User: My target is a MobC family plasmid mobilization relaxosome protein from Vibrio, possibly a single domain of it.

Target sequence: MNEEINTLRFRDLDNLQAELIAEAERQGLNGYSELIRRYCKDGLRGYAVDYEPLKDLKDALLENIKATNKIGTNLNQVLYLLHIHGVKPEDIPQLCEIFSKVNDSLLENVTTSREALNELRRI

Starting minibinder: MSAGEKKLLDLMFKVAENFALVISENFKEAEDPKTELGRKNKELKEAIDARDIKKLIPALSEFIDAPDEHEKSQ

Predicted starting complex, target first:
Amino acid sequence: MNEEINTLRFRDLDNLQAELIAEAERQGLNGYSELIRRYCKDGLRGYAVDYEPLKDLKDALLENIKATNKIGTNLNQVLYLLHIHGVKPEDIPQLCEIFSKVNDSLLENVTTSREALNELRRI
Amino acid sequence: MSAGEKKLLDLMFKVAENFALVISENFKEAEDPKTELGRKNKELKEAIDARDIKKLIPALSEFIDAPDEHEKSQ
Repeated sequence: MNEEINTLRFRDLDNLQAELIAEAERQGLNGYSELIRRYCKDGLRGYAVDYEPLKDLKDALLENIKATNKIGTNLNQVLYLLHIHGVKPEDIPQLCEIFSKVNDSLLENVTTSREALNELRRI
Repeated sequence: MSAGEKKLLDLMFKVAENFALVISENFKEAEDPKTELGRKNKELKEAIDARDIKKLIPALSEFIDAPDEHEKSQ
């Protein structure tokens, strides 16, 4: 059982409410909400279409936003130190490694998001 | 300028370009100059185009925080 109950809303363009009320009374149901849930479950079950790729796309985009924020926080700490202290010659190799790893992570995020949107370009 | 210094500067500009790309793909407001995110994005791109490291560092730092500030203002 969910701790939080979701409410679904839609515009009734075909006067379905009246038909649902009458059918719920005919079946002895407690209001028409149970009937809507049943019809939706039956319709979804009758369509054996797997929409996991769409859910995976949404999850990938949300993870890219989260990863971008973490990359930004780490990068901002380095930029602050560079702003205050400047670039010291002995730190250049380590700084190059840091920025190279950050750049690789950014490119991976972009590539992952684009590949998700294209549904992977393979045969 | 040393070879190591040049490599570091090239990497910093690459990071700035790719960070702006990531933000633009996740936040449509980044392309709208009337938003704070869009204004900061424009300043960042100007520093990148000029190859001006003195402008890049503060512009990138302000741009990094802009998405979180935008989310909080919603």

How does this 74-residue design sit on the target?

Advisor: Binder helix 1 runs along the target from I92 to R114, making mostly hydrophobic contacts. Binder helix 3 covers target G72 to L79 and hydrogen-bonds to N69 and N76. All structures and binding effects here come from computational prediction, not laboratory measurement.

User: Binder E71, in helix 3, has no steady target contact. How should E71L rank against the start?

Advisor: Level with it in predicted binding. Leucine finds no steady partner either, so the start remains our template, the best design so far.

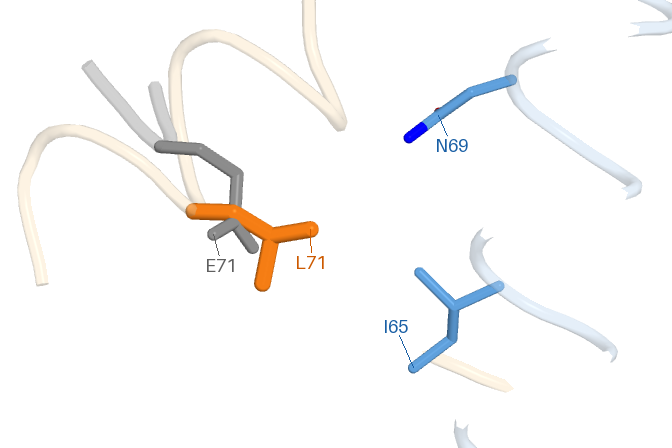
E71L is shown with the old side chain gray, the new one orange, and target I65 and N69 blue. Each close-up shows one of several predicted models, with close polar atoms joined by dashes; the text counts only contacts that most of the models share.

User: In helix 1, E25 forms a salt bridge with target R114. If I order E25L, should I expect better or worse binding?

Advisor: Better; predicted binding improves, and E25L enters the template. Leucine lies against target V110, S113, R114 and L117, while binder N26 gains a hydrogen bond to S113 and binder F27 reaches I65. Covering this partly hydrophobic patch seems worth more than the charge pair.

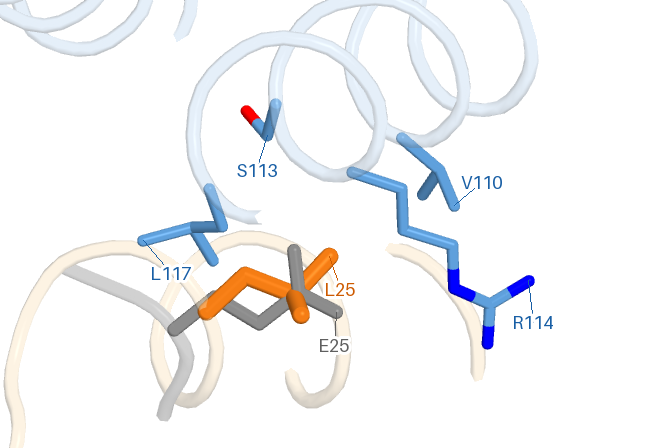
E25L is shown with target V110, S113, R114 and L117.

User: I64, in helix 3, rests on target G72, L75 and N76. How does I64Y stack up?

Advisor: Far behind the template in the prediction, so isoleucine stays. The mutant cannot be placed reliably, leaving its contacts unknown. Tyrosine may be too bulky where the helices approach closely.

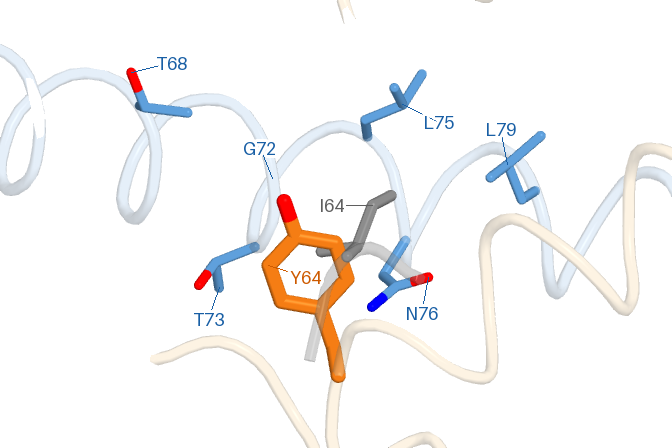
I64Y is laid onto the earlier design's pose beside target T68, G72, T73, L75, N76 and L79.

User: L21, in helix 1, touches target V110. Where does L21I rank?

Advisor: Level in modelled binding, so the template stands. Isoleucine keeps that contact, though binder N26 loses its hydrogen bond to target S113. The two similarly sized side chains appear interchangeable here.

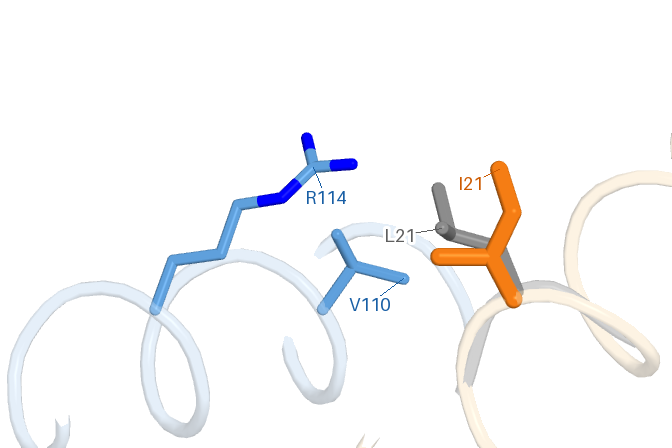
L21I is shown with target V110 and R114.

User: P67, in helix 3, only grazes target N69. Would P67V bind better or worse?

Advisor: Better, by prediction, and the mutation is kept. Valine also just brushes N69, while binder V15 gains contact with target L106. The local contacts don't explain the gain. Replacing proline may steady the helix by restoring a backbone hydrogen-bond donor.

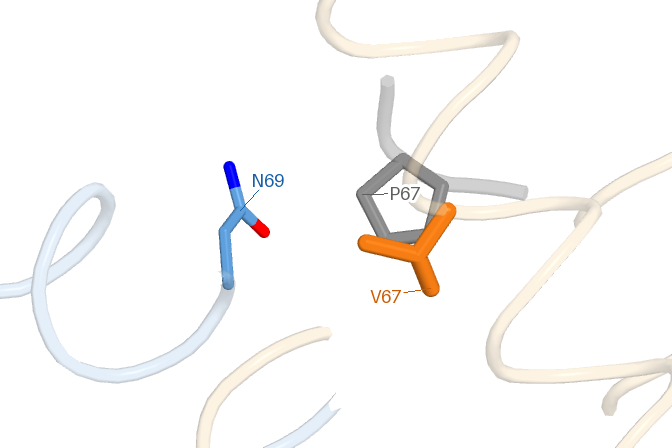
P67V is shown with target N69.

User: L60, in helix 3, leans on target L79. How does L60T stack up against the template?

Advisor: Behind it in predicted binding, so leucine stays. Threonine still touches L79, and binder V22 picks up target L106. A shorter, more polar side chain may cover L79 less well, at least in this template.

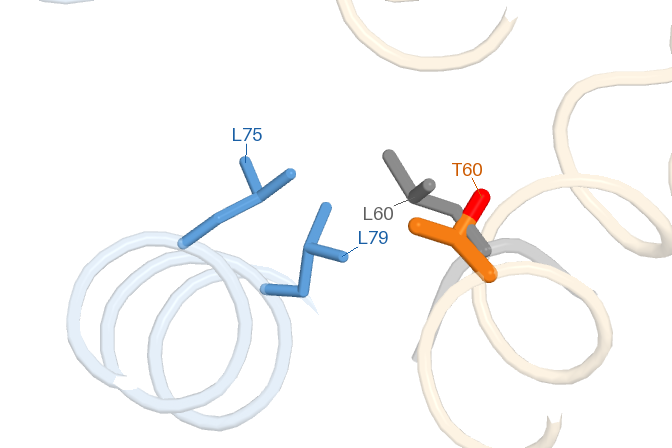
L60T is shown with target L75 and L79.

User: In this template, binder E71 hydrogen-bonds to target N69. Where does E71L rank here?

Advisor: Above the template in predicted binding, so it joins E25L and P67V. Leucine settles against target I65 and N69. Binder I57 also reaches target L82 and H83, and binder P58 meets H83, though binder V15 and I64 leave target L75. The intervening mutations may have positioned helix 3 so that a previously neutral leucine becomes useful.

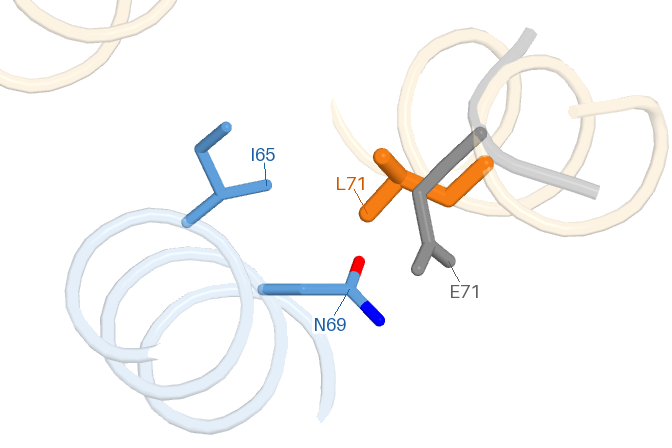
E71L is shown with target I65 and N69.

User: N26, in helix 1, touches target I65 and hydrogen-bonds to S113, while binder I64 rests on target G72 and N76. Would N26F+I64N bind better or worse?

Advisor: Worse; computed binding drops, and neither mutation is kept. Phenylalanine spreads over target L61, N64, I65 and S113, and the new asparagine hydrogen-bonds to the backbone of target G72. Contacts shift along helix 1 too, with binder V15 and F19 both losing target L106. Burying a polar group at position 64 could be costly, or the ring could displace helix 1, but this mutant cannot separate the two.

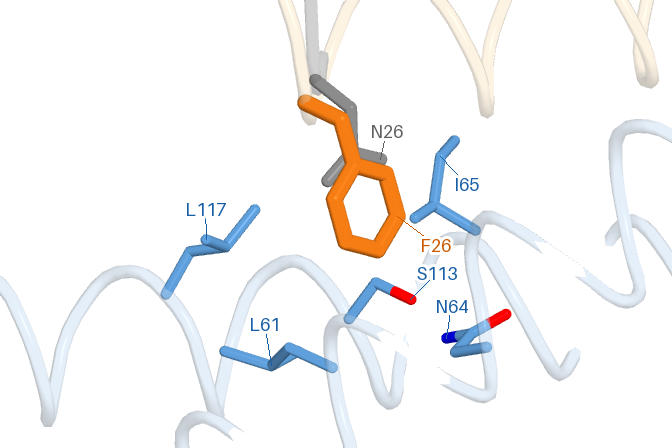
N26F is shown with target L61, N64, I65, S113 and L117.

User: In helix 1, E5 touches target I92, and F13 has no steady target contact. How does E5W+F13I compare?

Advisor: Ahead in the prediction, so both enter the template. Tryptophan covers target V87 and I92, while I13 has no lasting partner on the target. Among other shifts, binder L8 trades target V87 for I92, and binder S61 reaches target L79. A broad ring plausibly suits this hydrophobic patch better than glutamate, but neither mutation appears alone, so the gain belongs to the pair.

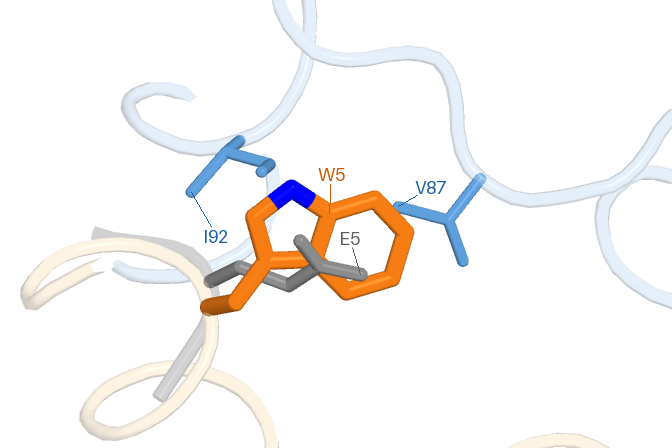
E5W is shown with target V87 and I92.

User: F19, in helix 1, sits against target T68, G72 and L106. How should F19V be ranked?

Advisor: Far below the template in predicted binding, so phenylalanine stays. Valine retains only L106. The ring seems to bridge two target helices, and valine is probably too short to span them.

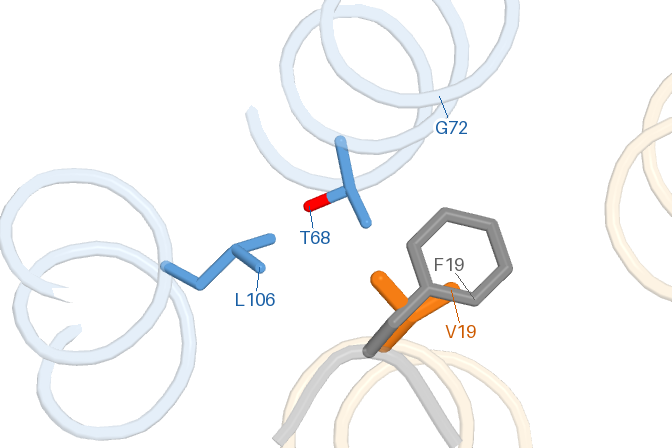
F19V is shown with target T68, G72 and L106.

User: And if I order F19Y at that same site, is binding better or worse?

Advisor: Neither; it is predicted to be about the same, and the template is unchanged. Tyrosine touches target T68, G72 and L106 just as phenylalanine does. That suggests the ring does the work, and the hydroxyl is tolerated without helping.

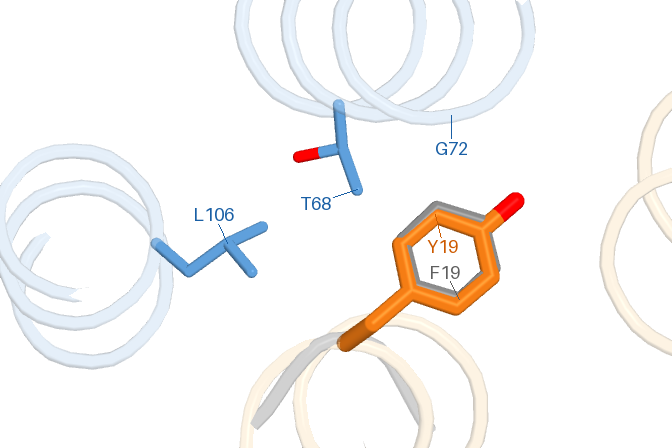
F19Y is shown with target T68, G72 and L106.

User: L8, in helix 1, nestles among target I92, L95, C96 and F99. I57, in helix 3, meets target L79, L82 and H83. How does L8M+I57V stack up?

Advisor: Roughly level in modelled binding, so neither is adopted. Both positions keep their partners, and methionine adds target V87. These sites seem to accept modest changes in hydrophobic shape, although opposing effects could be cancelling.

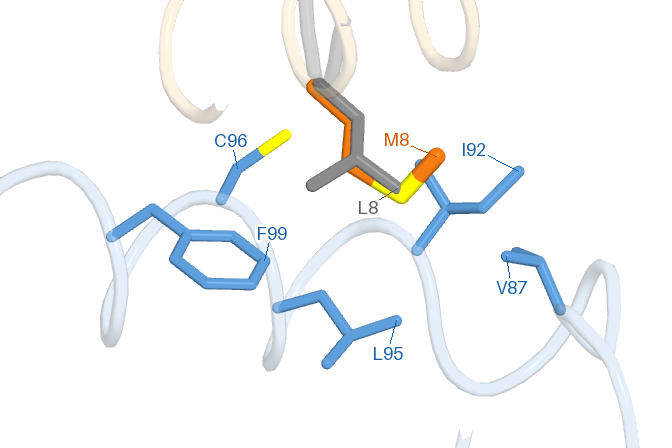
L8M is shown with target V87, I92, L95, C96 and F99.

User: N18, in helix 1, hydrogen-bonds to target N103 and touches L107. Where does N18S rank?

Advisor: Level with the template by prediction, so asparagine remains. Serine keeps the hydrogen bond and touches target L106 instead of L107, while binder V15 loses L106. Either small polar side chain can apparently serve as a partner for N103.

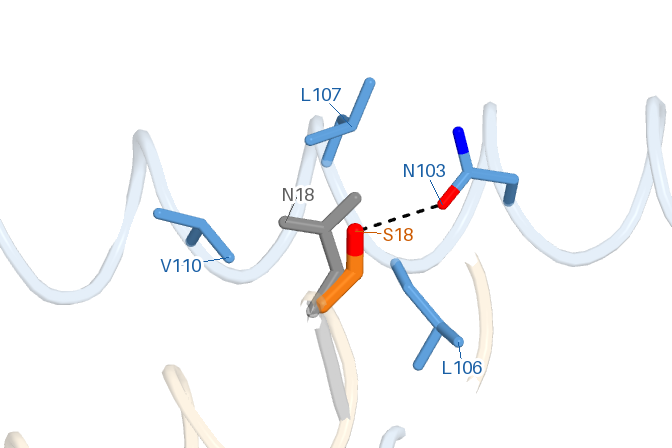
N18S is shown with target N103, L106, L107 and V110.

User: Binder L60 still leans on target L79. In the current template, would L60T bind better or worse?

Advisor: Neither; predicted binding is about the same, and leucine is retained. Threonine again touches L79. Binder S61 loses that residue, while binder I64 regains target L75 and binder L25 regains target S113. The mutations adopted since the earlier comparison may make the interface less reliant on L60, though the contacts don't settle it.

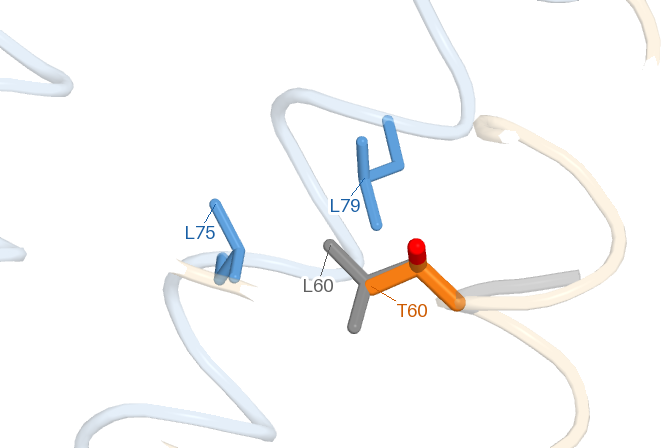
L60T is shown with target L75 and L79.

User: Back at binder F19, which spans target T68, G72 and L106, how does F19A compare?

Advisor: Far behind in computed binding, so the template holds. Alanine, like valine, reaches only L106. Both small side chains lose T68 and G72 while tyrosine keeps them, which supports the idea that this site needs the reach of a ring.

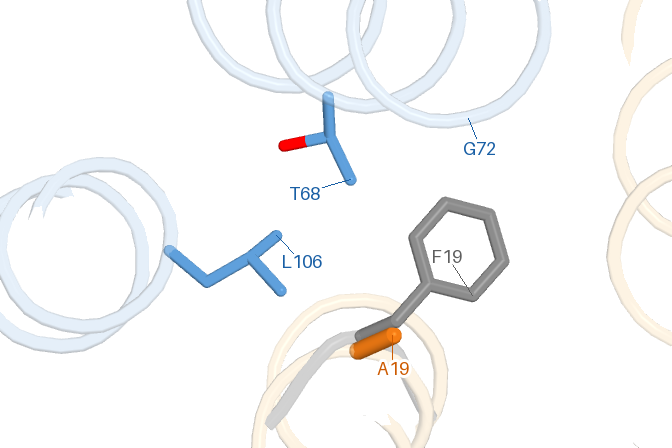
F19A is shown with target T68, G72 and L106.

User: V15, in helix 1, fits among target F99, V102, N103 and L106. How should V15Y be ranked?

Advisor: Far below the template in predicted binding, so valine stays. Tyrosine adds target L75 and a backbone hydrogen bond to N103. However, binder N18 loses its hydrogen bond to N103 and its contact with target L107, and binder F19 leaves target G72. The ring probably overfills the site and pushes its neighbours out of place.

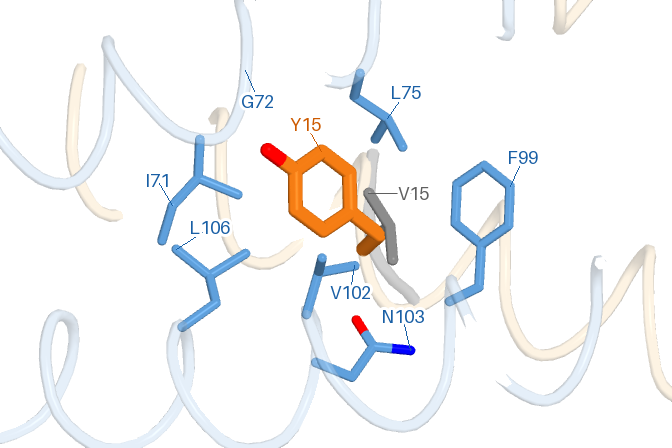
V15Y is shown with target I71, G72, L75, F99, V102, N103 and L106.

User: Which design comes out best overall?

Advisor: The mutant E5W+F13I+E25L+P67V+E71L. It is predicted to bind far better than the start, and its interface is modelled with confidence.

Final sequence: MSAGWKKLLDLMIKVAENFALVISLNFKEAEDPKTELGRKNKELKEAIDARDIKKLIPALSEFIDAVDEHLKSQ

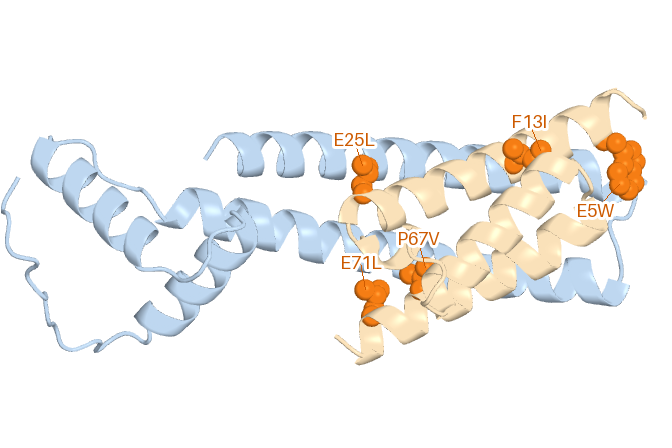
The final complex is shown with the target pale blue, the binder pale orange, and the side chains that differ from the start as orange spheres.

User: What does this target want from a binder?

Advisor: The predictions favor a hydrophobic stripe along binder helix 1, through L8, L11, M12, V15, F19 and V22, with I57, L60 and I64 alongside on helix 3. Size seems to matter most in the middle, where position 19 does best with an aromatic ring and positions 15 and 64 with compact aliphatic side chains. Positions 8, 21 and 57 appear to accept similar hydrophobic residues, while leucine is the safer choice at 60.

Around that core, polar binder residues supply modelled hydrogen bonds: asparagine or serine at 18 to target N103, N26 to target S113, S61 and D65 to target N76, and D68 to target N69. At the edges, the predictions favor leucine at 25, valine over proline at 67, leucine at 71 once those two are present, and W5 together with I13.

They disfavor shrinking binder F19, putting tyrosine at 15 or 64, and combining N26F with I64N.